# Side-chain swaps in an antibody Fv against a response regulator receiver domain

The target was a response regulator receiver domain-containing protein from Alphaproteobacteria, and the sequence may represent just one domain. The site combined loops rich in charged residues with neighboring helices that offered both polar and hydrophobic surface.

Target sequence: MMSTEEKDVVFVLDDDEAVRESLKFSLELEGYAVRTCAEGHELLKHPDLARARCLILDYRMPRMDGFEVLDCLVAQRVGVPVILITSNASDALRRRAERVGVHQVLEKPLSDGALMENIQSLLSS

Starting Fv: VH: QVQLVQSGAEVKKPGASVKVSCKASGYTFDRYSINWVRQAPGQGLEWMGDIVDDDVKPQYDKKFQGRVTMTRDTSISTAYMELSRLRSDDTAVYYCARHGFSVDNDIKRYVWGQGTTVTVSS VL: DIQMTQSPSFLSASVGDRVTITCRASQGDNILPAWYQQKPEKAPKRLIYADSFLESGVPSRFSGSGSGTEFTLTISSLQPEDFATYYCQQFYDYTQTFGQGTKLEIK

Predicted complex (target, then binder):
């Protein structure tokens, strides 16, 4: 297993602690260095953000929703690829995600296989 | 379409407490924050804190820590701000502001209440 | 704590003028301020978030820009309805500090 300094850095932004802990566990088993954030403020000032290879993001958050976070990332000129996760992936949501450059929208509940496949595809391109 | 309606003006004596309510009407989501901002006469805006959910601790500006309590009752879509040990320099208009999510660009993400005037005088 | 300092405190301009209001953060990197308009006796209204993104329904004559710790709000062609006080706000820390305000008067 690679040291933390050599692993690909993946961020998880979700206000649900159970989701953050579950994704952290699954992603670490796959060999990623994981950073978890409960709120958009925490993510946007995180010292490792510039090294992120992928951001997994839930858009339904109270203080700063996921689309507002994406706009902030654009303003900071951070080009991290984003996978949006949601419990209800409507056509309107998918169209908005596409317009702002989200790499993929995945619907909860997630299978670990589907998430890992999307991350691997994203990192190999 | 989302509106925030605040409780009416209050006159208080130094040392008392005041509790301002902020009721959301129209369409509401279950995940939003209520910010409290005050403005003394002729002065600028001053952020006091915010509250998200019943089971998430409020965040307060250090200036108000220990004197302010922010709560909400989701069953009636109402948030509250209580400020204790009032001083004359607490005389201000107190605003609530909702920071919510929107999928549609026509829905405003940041909506303000009309303000509640609190006057603290001896 | 991050302090936000606005300049000027007062600004007088004519309809059609280009107006610029400056806000400076005391510290931090990549501050992404919001900008608010407040008319007399009214609640504030957010115009811009994340430095440069306009809220829905805000006229395109309003724009925001900046980097590091210095940011500007620009009104490209001042209209009579733009008479108001303008505030910047930082959202970098949980403490969402406002600038002291800039009062814009129409000549």
């Amino acid at each position: 297993m690679m040291s933390t300094e050599e692993k690909d850095v993946v961020f998880v932004l979700d206000d649900d602690e159970a989701v953050r802990e579950s994704l952290k566990f699954s992603l670490e088993l796959e060999g990623y260095a994981v950073r978890t954030c409960a709120e958009g403020h925490e993510l946007l000032k995180h010292p490792d953000l510039a090294r992120a290879r992928c951001l997994i993001l839930d858009y339904r958050m109270p203080r700063m929703d996921g689309f507002e976070v994406l706009d902030c990332l654009v303003a900071q000129r951070v080009g991290v690829p984003v996978i949006l996760i949601t419990s209800n992936a409507s056509d309107a949501l998918r169209r908005r995600a596409e317009r702002v450059g989200v790499h993929q929208v995945l619907e909860k509940p997630l299978s670990d296989g589907a998430l890992m496949e999307n991350i691997q595809s994203l990192l190999s391109s | 379409q989302v509106q925030l309606v605040q409780s009416g003006a209050e006159v208080k004596k130094p040392g008392a407490s005041v509790k301002v309510s902020c009721k959301a009407s129209g369409y509401t989501f279950d995940r939003y924050s209520i910010n409290w901002v005050r403005q003394a006469p002729g002065q600028g805006l001053e952020w006091m804190g915010d509250i998200v959910d019943d089971d998430v601790k409020p965040q307060y500006d250090k200036k108000f820590q220990g004197r302010v309590t922010m709560t909400r009752d989701t069953s009636i879509s109402t948030a509250y701000m209580e400020l204790s040990r009032l001083r004359s320099d607490d005389t201000a208009v107190y605003y609530c502001a909702r920071h919510g999510f929107s999928v549609d660009n026509d829905i405003k993400r940041y909506v303000w209440g009309q303000g509640t005037t609190v006057t603290v005088s001896s | 704590d991050i302090q936000m300092t606005q300049s000027p405190s007062f600004l007088s301009a004519s309809v059609g003028d280009r107006v610029t209001i400056t806000c400076r953060a005391s510290q931090g990197d990549n501050i992404l301020p919001a900008w608010y308009q407040q008319k007399p006796e009214k609640a504030p209204k957010r115009l811009i978030y994340a430095d440069s993104f306009l809220e829905s329904g805000v006229p395109s004559r309003f724009s925001g820009s900046g980097s590091g710790t210095e940011f500007t709000l620009t009104i490209s062609s001042l209209q009579p309805e733009d008479f108001a006080t303008y505030y910047c706000q930082q959202f970098y820390d949980y403490t969402q500090t406002f600038g002291q305000g800039t009062k814009l008067e129409i000549k």

Nothing here was measured: all structures and binding effects were computed. Binder residues carry H: or L: for the heavy or light chain, target residues have no prefix, and numbering is sequential along each chain. Each round was built on, and compared with, the best design so far, called the reference.

## Round 1

With H:Arg31→Asp/L:Phe53→Ile/L:Tyr92→Leu, predicted binding was much weaker. H:Arg31 had formed a salt bridge with Asp15, L:Phe53 had rested against Asp71 and Val74, and L:Tyr92 against Lys45. Putting an acid near Asp15 may have turned attraction into repulsion, but the variant had no reliable pose in which to check this.

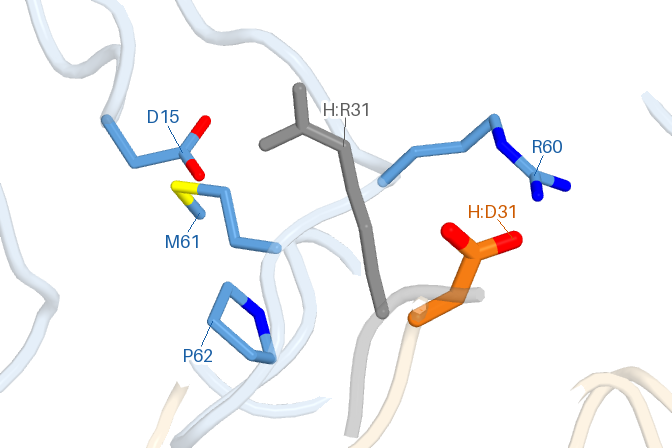
H:Arg31→Asp overlaid on the reference pose, with the old side chain gray, the new one orange, and target residues including Asp15, Arg60 and Pro62 blue. In every panel, a dashed line is a polar contact in that particular model; the text follows the consensus of the predictions, so the two can differ.

## Round 2

H:His99→Asn/H:Val103→Pro/L:Phe53→Ile made predicted affinity fall sharply. In the reference, H:His99 hydrogen-bonded to Glu68 and the Arg63 backbone, while H:Val103 lay against Tyr59 and Leu93. The shorter asparagine might have failed to span both partners, though the complex was too uncertain to single out a swap.

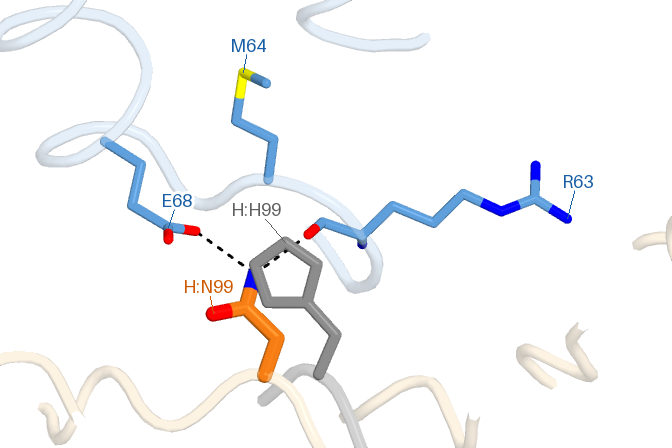
H:His99→Asn beside target Arg63, Met64 and Glu68.

## Round 3

H:Asp30→Gln/H:Val103→Tyr/L:Leu32→Tyr/L:Phe53→Thr was predicted to be strongly deleterious. It removed the charge that had paired H:Asp30 with Arg60 and reshaped three hydrophobic contact residues, including L:Leu32 against Cys72 and Gln76. No dependable pose emerged to show where the new side chains went.

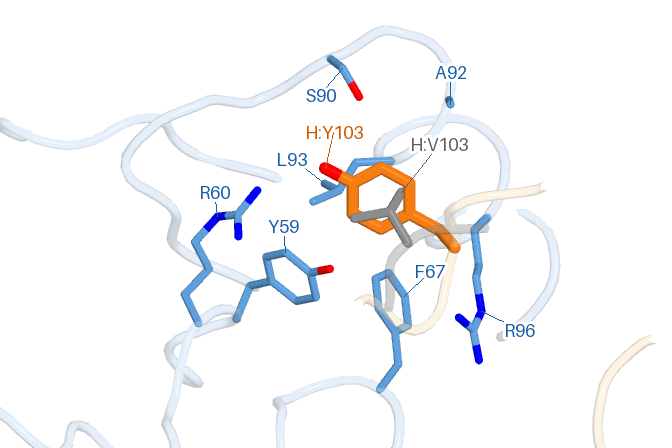
H:Val103→Tyr among target Tyr59, Phe67, Leu93 and Arg96.

## Round 4

After H:Tyr32→Arg/H:Arg109→His/L:Tyr49→Pro/L:Tyr94→Asn, the Fv was far less likely to bind, by the model. H:Arg109 had paired with Asp65, and framework residue L:Tyr49 had touched Glu68 and hydrogen-bonded to Asp71. Proline cannot supply that hydroxyl, and histidine is mostly uncharged. Either could have mattered, but the variant could not be placed with confidence.

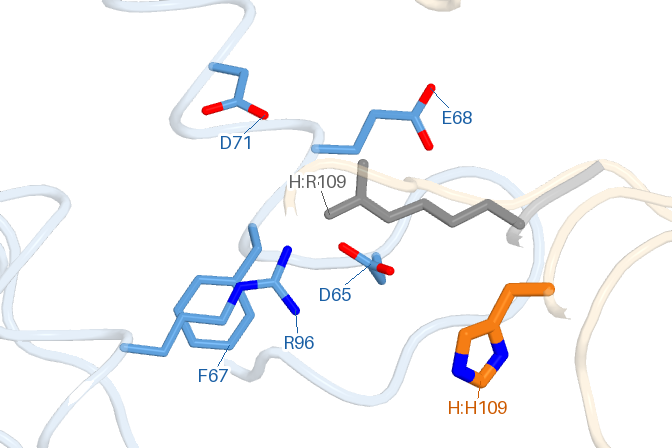
H:Arg109→His overlaid on the reference pose near target Asp65, Glu68 and Arg96.

## Round 5

H:His99→Trp/H:Val103→Gln/H:Arg109→Asp gave much lower predicted affinity. All three sat in CDR-H3, adding bulk near Arg63, a polar group by Tyr59 and Leu93, and an acid opposite Asp65. These were plausible liabilities, with no trustworthy pose to confirm them.

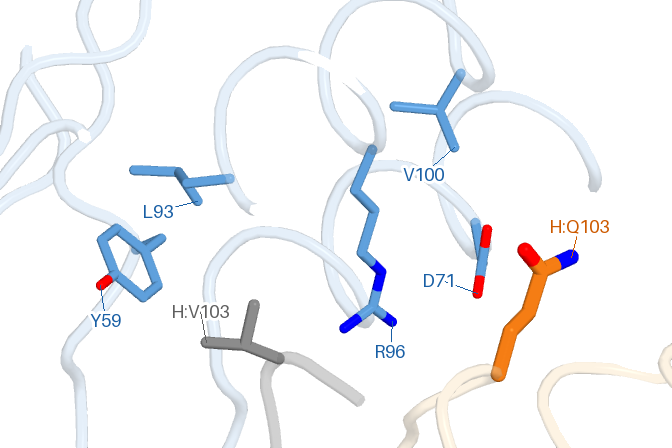
H:Val103→Gln overlaid on the reference pose near target Tyr59, Leu93 and Arg96.

## Round 6

The single swap L:Tyr94→Arg was predicted to be neutral. The CDR-L3 tyrosine had only grazed His41, whereas arginine formed a salt bridge with Glu39. Elsewhere, H:Val103 reached Phe67, but H:Arg109 lost its bridge to Asp65 and L:Tyr49 lost contact with Glu68. Gains and losses apparently cancelled, and the starting design remained the reference.

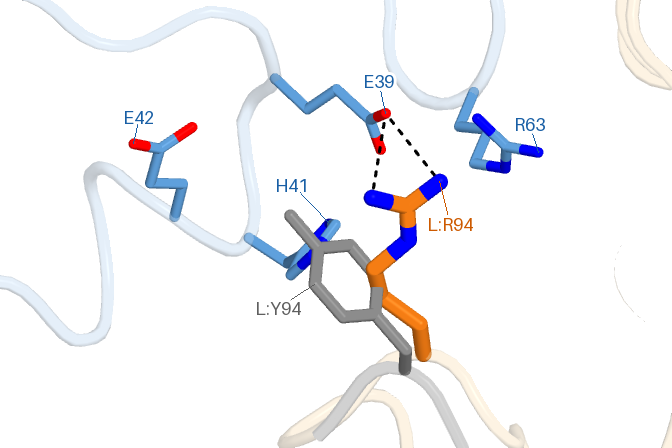
L:Tyr94→Arg with target Glu39, His41, Glu42 and Arg63.

## Round 7

With H:Ser33→Ala alone, predicted affinity rose. This CDR-H1 position still touched Arg63 and gained a backbone-to-backbone hydrogen bond with Pro62, while H:Val103 picked up Phe67 and Arg96. Lost were the bridge from H:Asp30 to Arg60, the contact of H:Arg31 with Pro62, and the backbone hydrogen bond from H:Ser102 to Arg96.

Dropping the hydroxyl may have let the loop settle better against the target backbone. This variant became the reference.

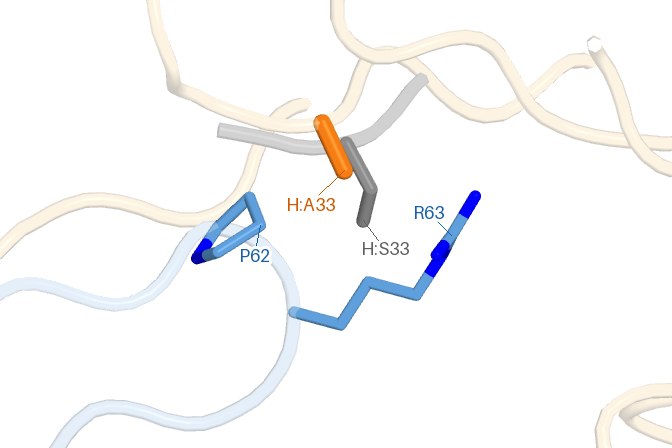
H:Ser33→Ala next to target Pro62 and Arg63.

## Round 8

H:Phe29→Tyr/H:Arg31→His/H:Asp50→Glu/H:Val103→Met left predicted binding far weaker. Two salt bridges were at stake, H:Arg31 with Asp15 and H:Asp50 with Arg63. Glutamate kept the charge, but its extra methylene may have spoiled the geometry. Without a credible pose, the cause stayed unresolved.

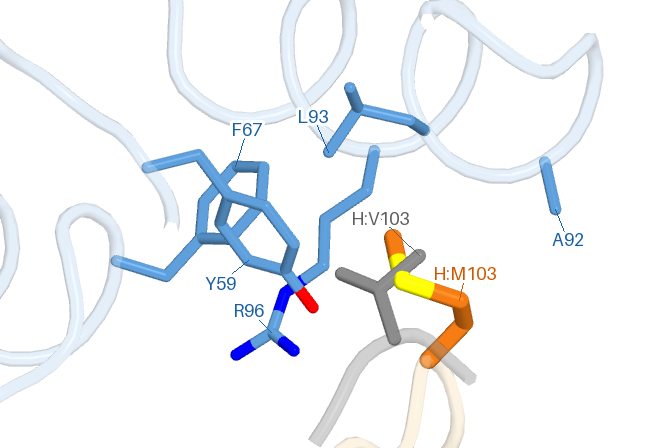
H:Val103→Met among target Tyr59, Phe67, Leu93 and Arg96.

## Round 9

For H:Val103→Glu/L:Ile31→Leu/L:Phe53→Ile/L:Tyr92→Leu, predicted affinity was lower. The pose shifted, and H:Glu103 paired with Arg60 in place of valine's packing against Tyr59, Phe67, Leu93 and Arg96. L:Ile53 kept Asp71 but missed Val74, and L:Leu92 met Leu44 instead of Lys45. H:Phe101 lost Arg60, while H:Asp106 paired with Arg99. The new salt bridges seemingly did not repay the lost packing.

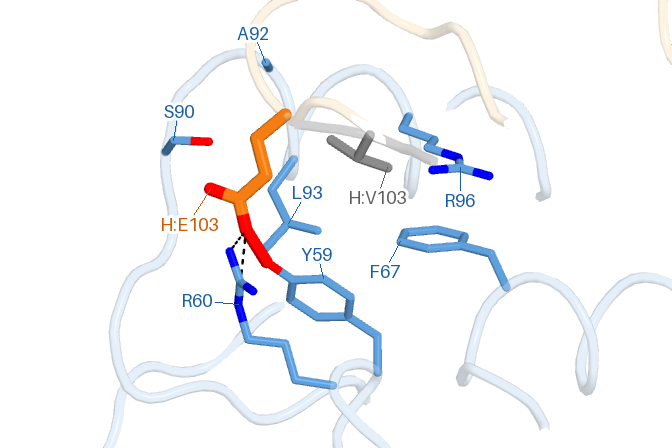
H:Val103→Glu with target Tyr59, Arg60, Phe67 and Arg96.

## Round 10

H:Val103→Pro/L:Phe91→Tyr/L:Tyr92→Leu produced stronger predicted binding. In CDR-L3, L:Tyr91 kept the backbone hydrogen bond to His41, now lay against Met64 and Glu68, and hydrogen-bonded to Glu68. L:Leu92 exchanged Lys45 for hydrophobic Leu44 and Met64. Nearby, L:Leu32 gained Ala75 and L:Tyr49 gained Glu68.

H:Pro103 retained only Tyr59, so the light chain looked the likelier source of the gain, although no swap was isolated. All three entered the reference.

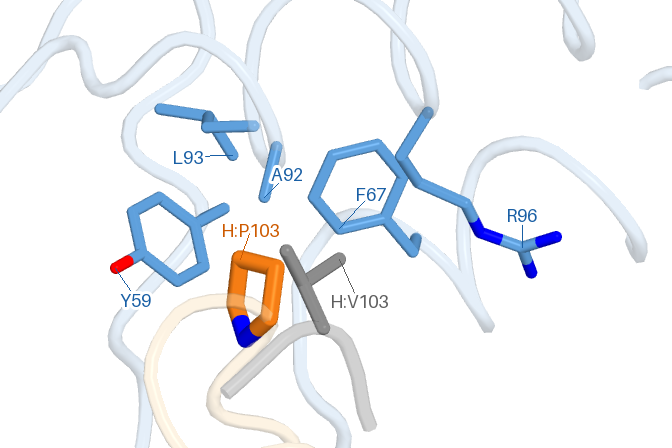
H:Val103→Pro near target Tyr59, Phe67, Leu93 and Arg96.

## Round 11

With H:Arg109→Tyr/L:Leu32→Phe/L:Phe53→Pro/L:Tyr94→Asp, predicted affinity fell steeply. The Asp65 salt bridge vanished, L:Phe32 lost Cys72 and Ala75, and L:Pro53 lost Val74. L:Tyr94 had by now settled against Glu39, His41 and Arg63, whereas aspartate made no lasting contact, perhaps repelled by Glu39. The damage was spread across both chains.

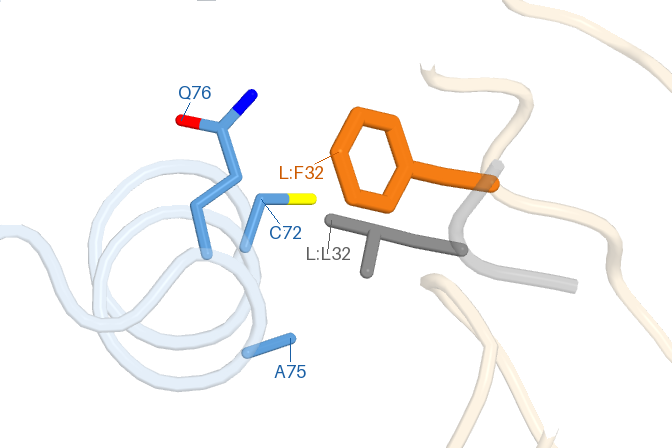
L:Leu32→Phe facing target Cys72, Ala75 and Gln76.

## Round 12

H:Arg31→Asp/H:Ile107→Glu/L:Phe53→Ile was predicted to be deleterious. H:Asp31 paired with Arg60 but gave up arginine's bridge to Asp15 and hydrogen bond to the Arg60 backbone. L:Ile53 again missed Val74, and H:Glu107, like the isoleucine, had no stable target partner. An added bridge from H:Asp106 to Arg99 evidently did not make up the difference.

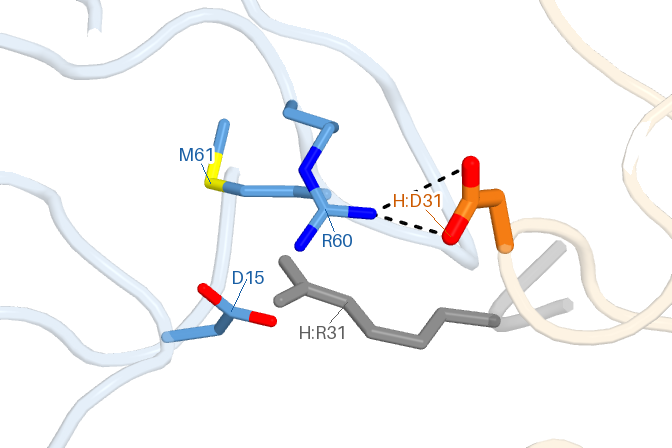
H:Arg31→Asp beside target Asp15, Arg60 and Met61.

## Round 13

After H:His99→Tyr/H:Pro103→Val/H:Arg109→Asn, predicted affinity was essentially unchanged. H:His99 only brushed the target in this reference, as did its replacement. Valine recovered Phe67 and Leu93, and H:Asp104 paired with Arg60. H:Asn109 lost the Asp65 bridge but also removed a positive charge near Arg96. These effects may have balanced, and the swaps were not kept.

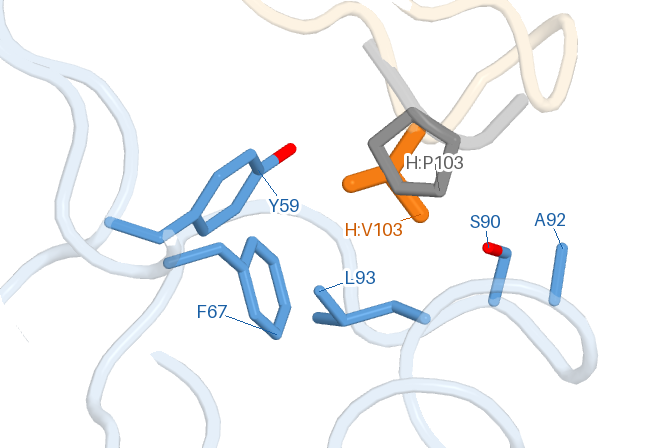
H:Pro103→Val with target Tyr59, Phe67 and Leu93.

## Round 14

H:Asp54→Ser/H:Pro58→Thr/H:Phe101→Trp/L:Asp51→Asn was predicted to be beneficial. In CDR-H2, H:Ser54 touched Asp15, which the aspartate had not, possibly because like charges kept apart. H:Trp101 lay against Tyr59 and Arg60, whereas phenylalanine had engaged Asp65, Phe67 and Arg96. H:Thr58 skimmed Arg63, and L:Asn51 made no consistent contact. The contributions could not be separated, and all four swaps were kept.

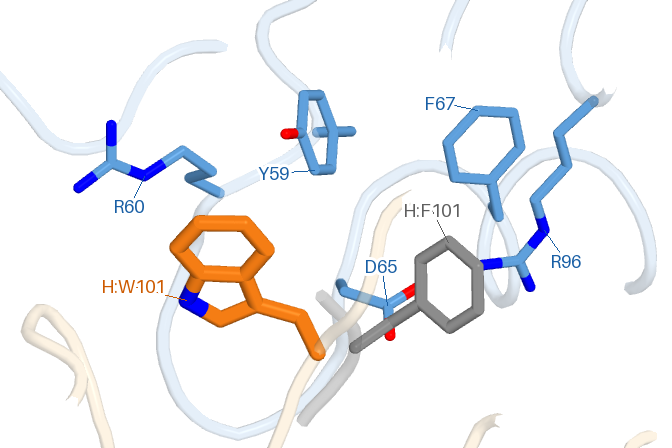
H:Phe101→Trp among target Tyr59, Arg60, Asp65, Phe67 and Arg96.

## The resulting design

The round 14 variant was the best overall, with far stronger predicted binding than the start and a confidently modelled interface. It carried H:Ser33→Ala/H:Asp54→Ser/H:Pro58→Thr/H:Phe101→Trp/H:Val103→Pro and L:Asp51→Asn/L:Phe91→Tyr/L:Tyr92→Leu.

Final Fv: VH: QVQLVQSGAEVKKPGASVKVSCKASGYTFDRYAINWVRQAPGQGLEWMGDIVDSDVKTQYDKKFQGRVTMTRDTSISTAYMELSRLRSDDTAVYYCARHGWSPDNDIKRYVWGQGTTVTVSS VL: DIQMTQSPSFLSASVGDRVTITCRASQGDNILPAWYQQKPEKAPKRLIYANSFLESGVPSRFSGSGSGTEFTLTISSLQPEDFATYYCQQYLDYTQTFGQGTKLEIK

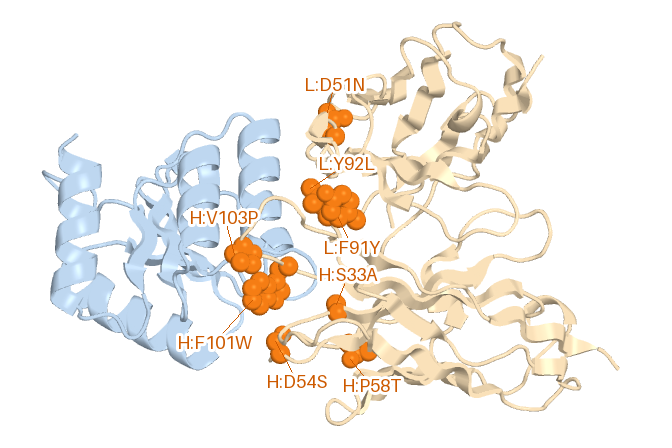
The final complex, with the target pale blue, the binder pale orange, and side chains that differ from the start as orange spheres.

## What the predictions favored

On the heavy chain, the predictions favored charges complementary to the target's loops: H:Arg31 for Asp15 and Asp58, H:Asp30 for Arg60, and H:Asp50 for Arg63. Small, nonpolar H:Ala33 beside Arg63 was the only gain shown in isolation. The best design also placed uncharged H:Ser54 by Asp15 and aromatic H:Trp101 against Tyr59 and Arg60.

On the light chain, they favored hydrophobic packing edged with polar bonds. L:Leu32 covered Cys72 and Ala75, L:Phe53 reached Val74, and L:Leu92 met Leu44 and Met64. L:Tyr91 and L:Arg46 engaged Glu68, L:Tyr49 bonded to Asp71, and L:Asp93 paired with Lys45.

The predictions argued against replacing H:Arg31 or L:Phe53, and against larger or polar residues in place of valine or proline at H:103, although all that evidence came from combined swaps. H:His99 and H:Arg109 were replaceable in one combination. New salt bridges that came at the expense of existing contacts did not raise predicted affinity.